# Reading a nanobody interface with a rhodanese domain

The target is a rhodanese domain-containing protein from Floricoccus, possibly a single domain of it, and the binder is a 119-residue nanobody. The starting design cannot be placed on the target with any confidence. Nothing here has been assayed: every structure and every effect on binding is a model's prediction.

Target sequence: MIEQISTTDLENLINKDKDDSLIIVDVREPYEYEEGHIADSVNIPLNQLPLALESFEEDQNYYIICHLGQRSMHACNYLAANDIKTTNVIGGMEAWTGDIEIGNEY

Starting nanobody: QVQLQESGGGLVQAGGSLRLSCAASGSDPRIRRMGWYRQAPGKLRELVAAIHKGRIKIYADSVKGRFTISRDNAKNTVYLQMNSLKAEDTAVYYCNAYSRENGQTSNYWGQGTQVTVSS

Modelled complex:
Amino acid sequence: MIEQISTTDLENLINKDKDDSLIIVDVREPYEYEEGHIADSVNIPLNQLPLALESFEEDQNYYIICHLGQRSMHACNYLAANDIKTTNVIGGMEAWTGDIEIGNEY
Amino acid sequence: QVQLQESGGGLVQAGGSLRLSCAASGSDPRIRRMGWYRQAPGKLRELVAAIHKGRIKIYADSVKGRFTISRDNAKNTVYLQMNSLKAEDTAVYYCNAYSRENGQTSNYWGQGTQVTVSS
């Protein structure tokens, strides 16, 4: 049911994404996101997802990441129960070796 | 270069609704996000709502459930539907477009449109 992707494969998808179509949602706490996150990702903390369902659309696929992959799997299960298509990022930010942004651009 | 033109502001009673529009002209292929900020007198400009890459919407906590952001790609226009308006929503609302390229960021701003909510 829940699709999964490695951080290496996600980085390759980002590098090939000429349409700039990939949406990465980081479900860690704001302080974790601010210390370093995947470039161009969006922070929606796990505990805020029930209040953030209107942020998502059913015809889009969202890549969900957290620190190690556990919170993001919970997020994927929650979002899938609400008919939102998601892909869990295995290994989380712990395994990420790609571009990093610091701070919050919102 | 992108230019942003807001419209739809005005005076409305508390509990009422307004719809803001922001038409973008020109082009910048690195636009990642478009959205709305607001600024009340004596306060800092704050995010209201944004659409990131046209695929995910972000809302300030103070407007969740009341405001809805949307985009018409054919008209290159972003809308803010504002329902259940409160006196605290009174502010100048600015359209914003955010671009990012190789770690460099740029922001485009509209002139602003006044929204006044009377009690």
């Amino acid at each position: 049911m829940i699709e999964q992707i490695s951080t290496t494969d996600l980085e390759n998808l980002i590098n090939k994404d000429k349409d700039d179509s990939l949406i990465i949602v980081d479900v860690r706490e704001p302080y974790e996101y601010e210390e370093g996150h995947i470039a161009d990702s969006v922070n929606i903390p796990l505990n805020q997802l029930p209040l953030a369902l209107e942020s998502f659309e059913e015809d889009q696929n969202y890549y969900i990441i957290c620190h190690l992959g556990q919170r993001s799997m919970h997020a994927c299960n929650y979002l899938a129960a609400n008919d939102i298509k998601t892909t869990n990022v295995i290994g989380g930010m712990e395994a990420w070796t790609g571009d990093i942004e610091i701070g919050n651009e919102y | 270069q992108v230019q942003l033109q807001e419209s739809g502001g005005g005076l409305v009673q508390a509990g009422g609704s307004l719809r803001l529009s922001c038409a973008a002209s020109g082009s910048d292929p690195r636009i990642r996000r478009m959205g709305w900020y607001r600024q009340a007198p004596g306060k800092l400009r704050e995010l209201v709502a944004a659409i990131h890459k046209g695929r995910i919407k972000i809302y300030a906590d103070s407007v969740k459930g009341r405001f809805t952001i949307s985009r018409d790609n054919a008209k290159n226009t972003v809308y803010l539907q504002m329902n259940s308006l409160k006196a605290e929503d009174t502010a100048v609302y600015y359209c914003n477009a955010y671009s990012r390229e190789n770690g460099q960021t740029s922001n485009y701003w509209g002139q602003g449109t006044q929204v006044t909510v009377s009690s």

Residues are numbered sequentially along each chain, without an antibody numbering scheme. All mutations are in the binder, and each mutant is compared with its parent, the best design so far.

## CDR1 and CDR3

R32K replaces a CDR1 arginine that has no defined contacts in the unplaced starting design. Might this mutant be expected to bind more poorly?

No; it is predicted to bind better and becomes the parent. K32 forms salt bridges with target D20 and D40. Both side chains are positive, so lysine's shape probably fits these acids better.

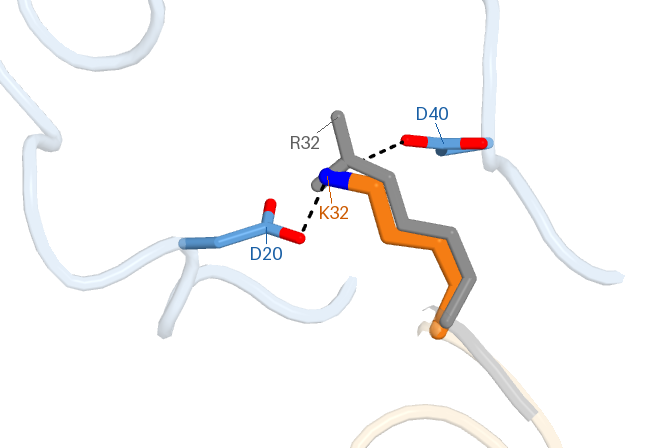
R32K beside target D20 and D40, with the old side chain gray, the new one orange and target residues blue. These views use one predicted model apiece and draw its polar contacts as dashes; the discussion ignores those that don't recur across predictions.

Next door, binder R33 hydrogen-bonds to the backbone of target E105 and rests against Y106. Is R33K predicted to strengthen or weaken binding?

It is predicted to weaken it greatly, and R33 stays. The mutant has no reliable placement. Keeping the charge is evidently insufficient, but the contacts do not explain why.

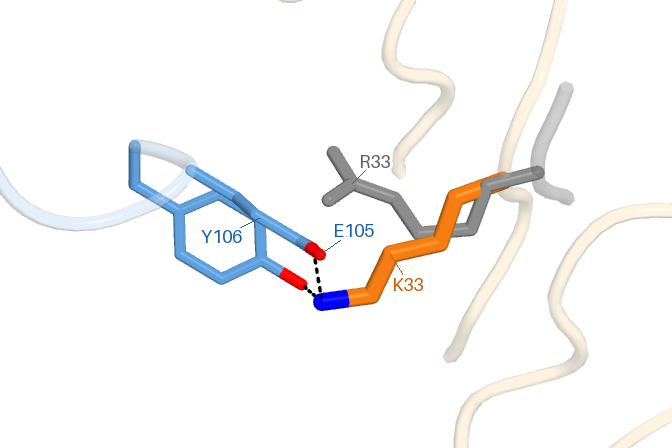
R33K with target E105 and Y106.

In CDR3, Y98 only grazes target D40 and E101. Would you call Y98W beneficial, detrimental or neutral?

Neutral, by prediction, so the parent stands. W98 brushes target D40 and E105. Elsewhere, binder K64 meets target L51 while binder I58 leaves target I44. The larger ring seems to find little extra to hold.

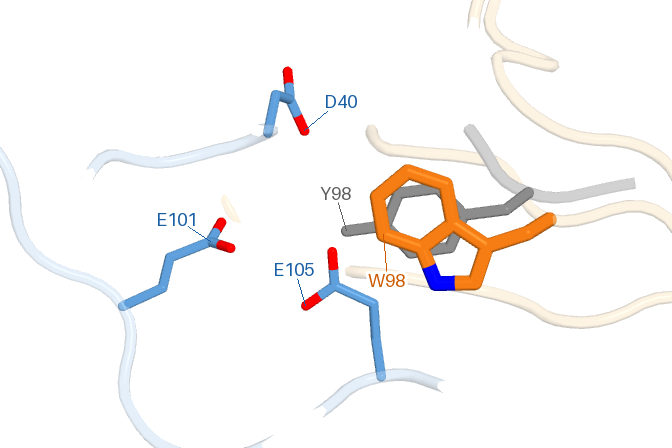
Y98W with target D40, E101 and E105.

## CDR2 and the middle of CDR3

Binder H52 hydrogen-bonds to the backbone of target D40 and lies against V42. Might H52F be expected to bind more poorly?

Yes, far poorer binding is expected, and H52 stays. No dependable pose remains. Phenylalanine's ring cannot make histidine's hydrogen bond, a plausible cause, though its extra bulk may also matter.

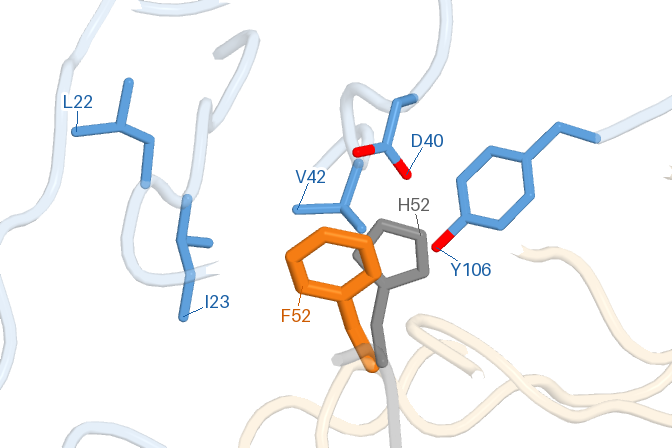
H52F among target L22, I23, D40, V42 and Y106.

Binder I56 touches target I23, S55, F56 and Y62, while binder I58 touches target V42 and I44. Are I56L and I58L together predicted to strengthen or weaken binding?

They are predicted to strengthen it, and both carry forward. L56 adds target V42, and L58 trades target I44 for Y106. Binder R55 leaves target S21 and gains salt bridges with E57 and D59, plus a hydrogen bond to the D59 backbone. Leucine's different branching may seat the loop better, but neither mutation can be credited alone.

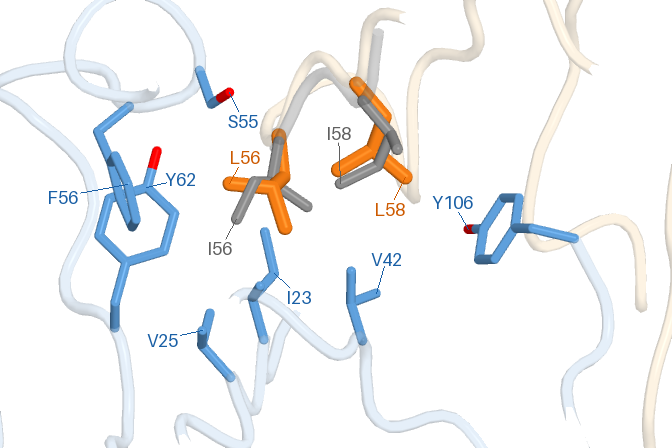
I56L and I58L with target I23, V42, F56, Y62 and Y106.

G103, in CDR3, makes no lasting contact with the target. Is G103A beneficial, detrimental or neutral?

It is predicted to be neutral and is not kept. A103 likewise finds no steady partner, probably explaining the indifference, although binder L56 picks up target I44.

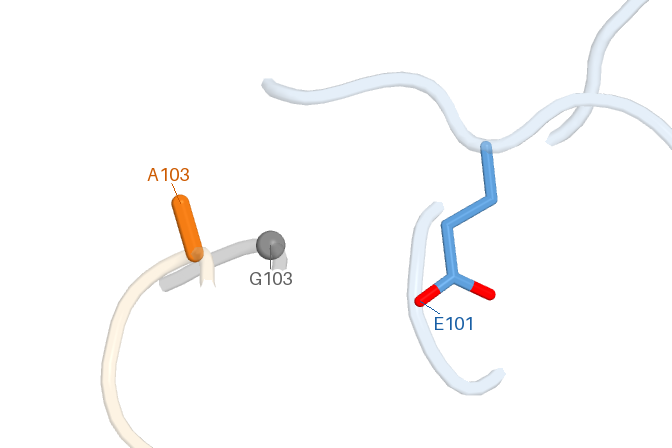
G103A with target E101.

## Along CDR2

Binder L56 nestles among target I23, V42, S55, F56 and Y62. Might L56S be expected to bind more poorly?

Yes, much poorer binding is expected, so leucine stays. The mutant cannot be placed reliably. Small, polar serine would likely leave this mostly hydrophobic patch unfilled.

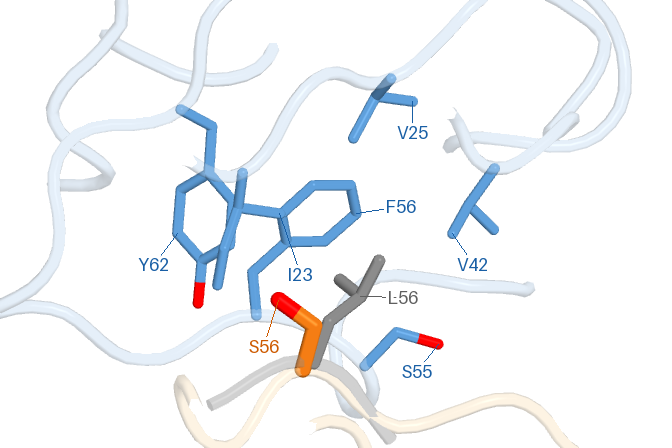
L56S laid onto the parent's pose, with target I23, V42, F56 and Y62.

L56W instead offers those same target residues a large aromatic ring. Is it predicted to strengthen or weaken binding?

It is predicted to weaken it sharply and is dropped. The pose again becomes uncertain, suggesting that the patch selects for size and shape as well as hydrophobicity.

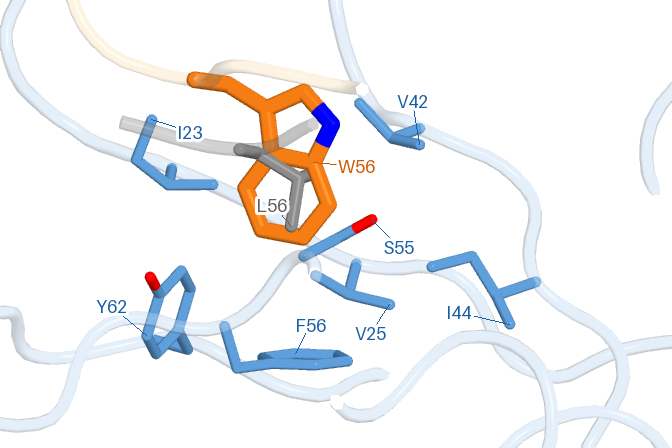
L56W among target I23, V42, I44, F56 and Y62.

Binder K57 uses its backbone to hydrogen-bond with target S55. Which describes K57H: beneficial, detrimental or neutral?

Beneficial in the prediction, making this the new parent. H57 keeps the backbone bonds, sits against target S55 and E57, and hydrogen-bonds to that glutamate. These additions seem to outweigh a lost hydrogen bond between binder R33 and target Y106.

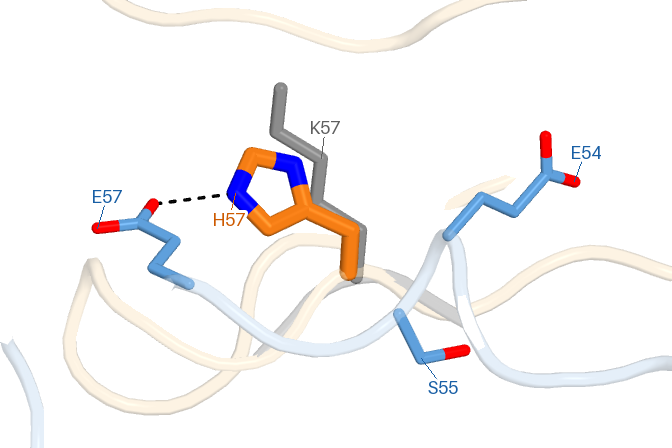
K57H beside target E54, S55 and E57.

Binder R55 lies along target I23, E57 and Q60, forms salt bridges with E57 and D59, and hydrogen-bonds through its backbone to Y62. Might R55P be expected to bind more poorly?

Yes, a large loss is expected, and R55 stays. No convincing pose emerges. Proline removes the charge and the backbone NH and constrains the loop, any of which could be responsible.

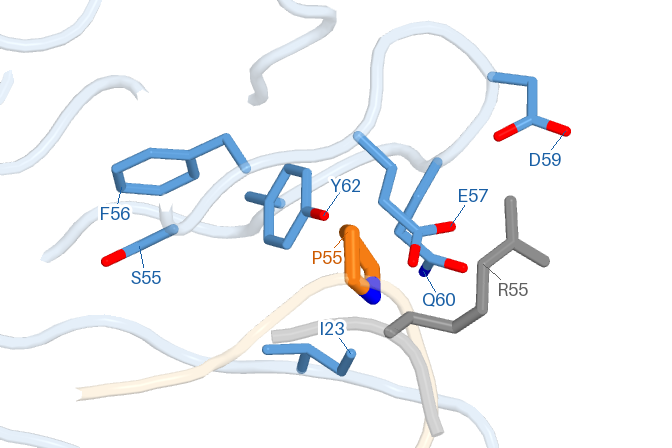
R55P laid onto the parent's pose, with target I23, E57, D59, Q60 and Y62.

Binder K53 pairs with target D20, touches I23 and hydrogen-bonds to the L22 backbone. Is K53V predicted to strengthen or weaken binding?

It is predicted to weaken it severely, so the parent stands. The placement becomes unreliable, plausibly because short, uncharged valine can supply neither polar interaction.

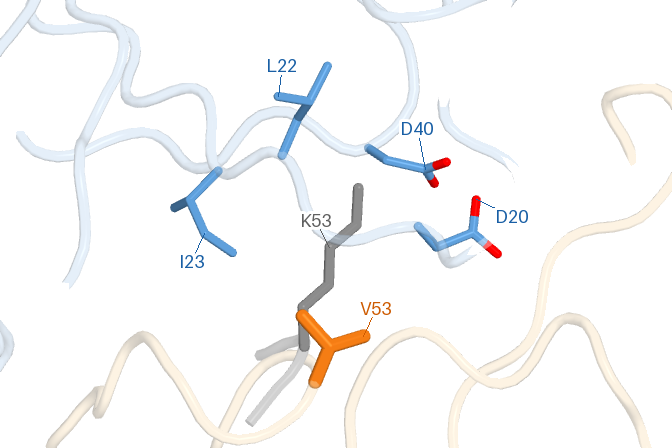
K53V with target D20, L22, I23 and D40.

## CDR1 alongside CDR2

In the current parent, R33 forms a salt bridge with target E105 and leans on Y106. Is R33V beneficial, detrimental or neutral?

It is predicted to be strongly detrimental and is discarded. V33 retains target Y106 but loses E105. Valine may lack a useful polar group here, though the earlier lysine shows that polarity alone is insufficient.

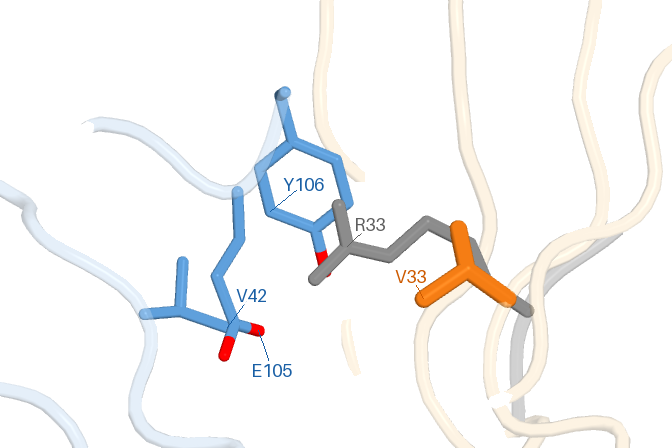
R33V with target V42, E105 and Y106.

L56T changes the leucine lying against target I23, V42, S55, F56 and Y62. Might this mutant be expected to bind more poorly?

Yes, far more poorly by prediction, and L56 remains. As with serine and tryptophan, there is no trustworthy pose. Threonine is probably too short and polar for the patch.

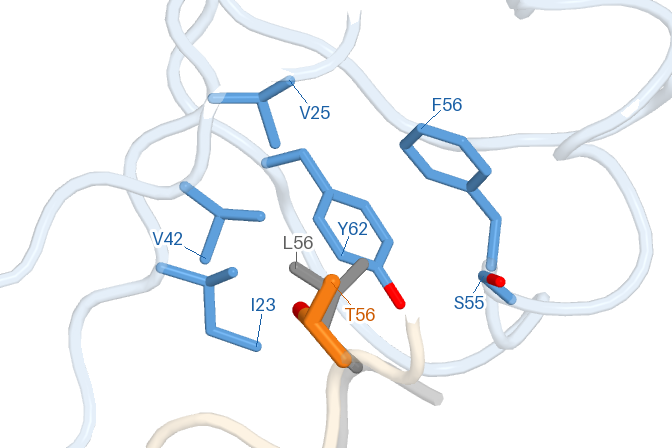
L56T among target I23, V42, F56 and Y62.

K53F replaces the lysine that reaches target D20, L22 and I23. Is it predicted to strengthen or weaken binding?

It is predicted to weaken it greatly, and K53 stays. This mutant also lacks a settled position. With both small and large hydrophobic replacements failing, lysine's charged tip looks important.

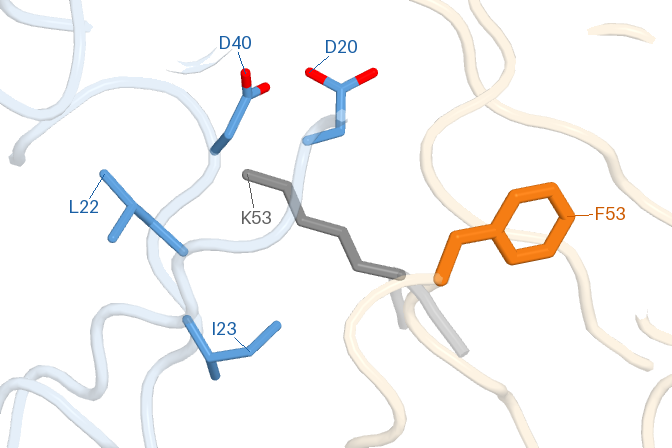
K53F with target D20, L22, I23 and D40.

Binder R55 engages target I23, E57, D59, Q60 and Y62, while binder H57 engages target S55 and E57. Is R55V combined with H57K beneficial, detrimental or neutral?

Detrimental, by prediction, and neither is kept. V55 touches only target Q60, and K57 retains only its backbone bonds to target S55. Binder L58 gains target I44, while binder R100 loses its salt bridge to target D40. Undoing the helpful K57H probably contributes, as may the lost salt bridges, but their shares cannot be separated.

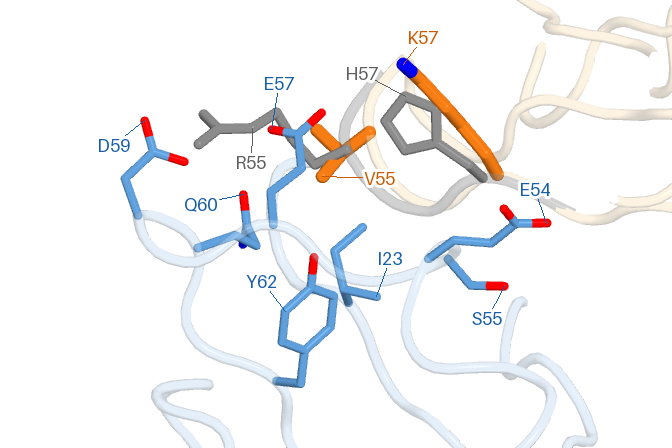
R55V and H57K with target S55, E57, D59, Q60 and Y62.

## Around target E101 to Y106

R100, in CDR3, forms salt bridges with target D40 and E101 and presses against the latter. Might R100K be expected to bind more poorly?

No; better binding is expected, and it becomes the parent. K100 keeps both salt bridges and shows no new partner, so the contacts leave the gain unexplained.

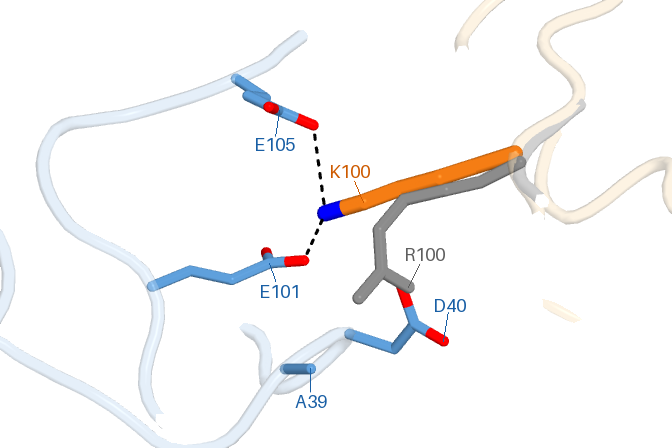
R100K with target A39, D40, E101 and E105.

In this parent, R33 simply rests on target Y106. Is R33S predicted to strengthen or weaken binding?

It is predicted to strengthen it and carries forward. S33 touches and hydrogen-bonds to target Y106, which also gains packing from binder A50 and a hydrogen bond from binder H52. Serine may make room for the tyrosine while offering a hydroxyl, unlike lysine or valine, though those appear in different parents.

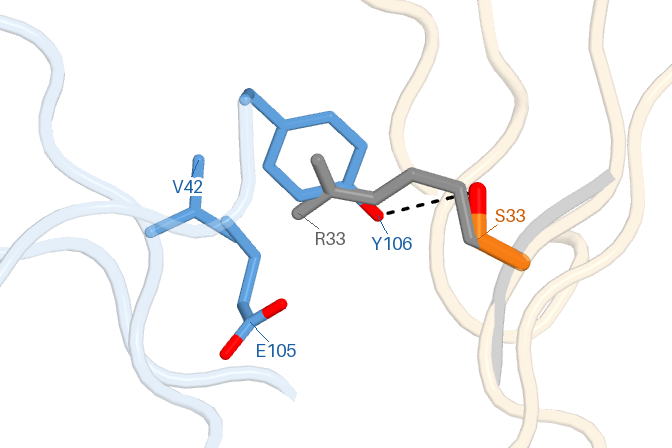
R33S with target V42, E105 and Y106.

Binder Y98 now lies against target E105 and Y106. Would you call Y98P beneficial, detrimental or neutral?

Detrimental in the prediction, so Y98 stays. P98 only skims target Y106. Binder K32 and K100 lose their salt bridges to target D40, and binder H52 loses its hydrogen bond to target Y106. Removing the ring or constraining the backbone may shift neighbouring loops.

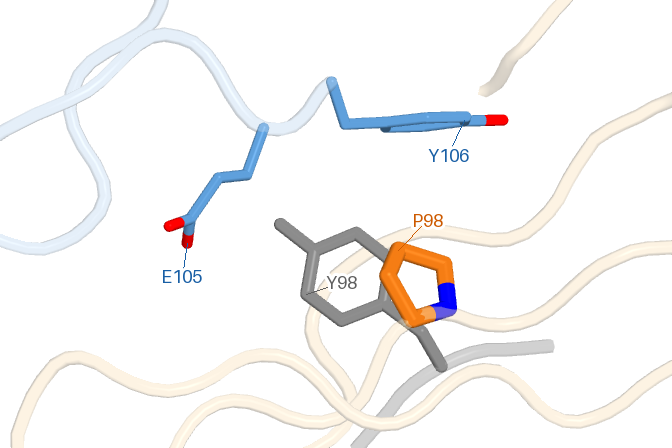
Y98P with target E105 and Y106.

## What the target wants

The best design carries R32K, R33S, I56L, K57H, I58L and R100K. It has a confidently modelled interface and is predicted to bind far better than the start.

Final nanobody: QVQLQESGGGLVQAGGSLRLSCAASGSDPRIKSMGWYRQAPGKLRELVAAIHKGRLHLYADSVKGRFTISRDNAKNTVYLQMNSLKAEDTAVYYCNAYSKENGQTSNYWGQGTQVTVSS

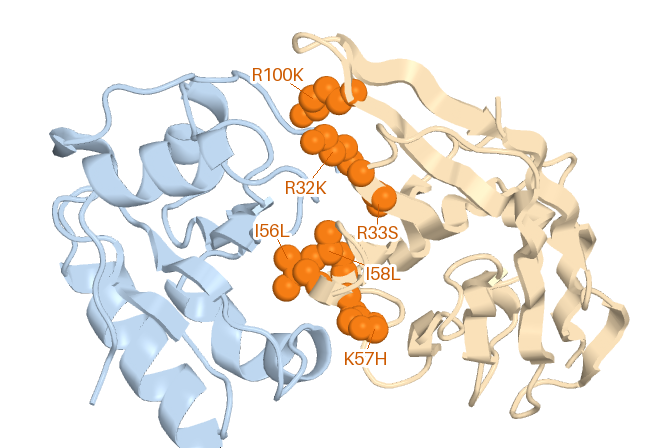
The final complex, with the target pale blue, the binder pale orange and side chains that differ from the start as orange spheres.

The predictions favor an interface centred on CDR2. Binder position 56 suits a medium hydrophobic side chain, with leucine covering target I23, V25, V42, F56 and Y62. Histidines at binder positions 52 and 57 combine packing with hydrogen bonds. Target Y106 is best met by small, polar S33, supported by binder L47, A50, H52, L58 and Y98.

Around this centre, the predictions favor positive side chains: binder K32 for target D20 and D40, K53 for target D20, R55 for target E57 and D59, and K100 for target D40 and E101. Lysine and arginine are not interchangeable at 32 or 100.

In the binder, the predictions argue against serine, threonine or tryptophan at 56, hydrophobic replacements at 53, phenylalanine at 52, lysine or valine at 33, and proline at 55 or 98.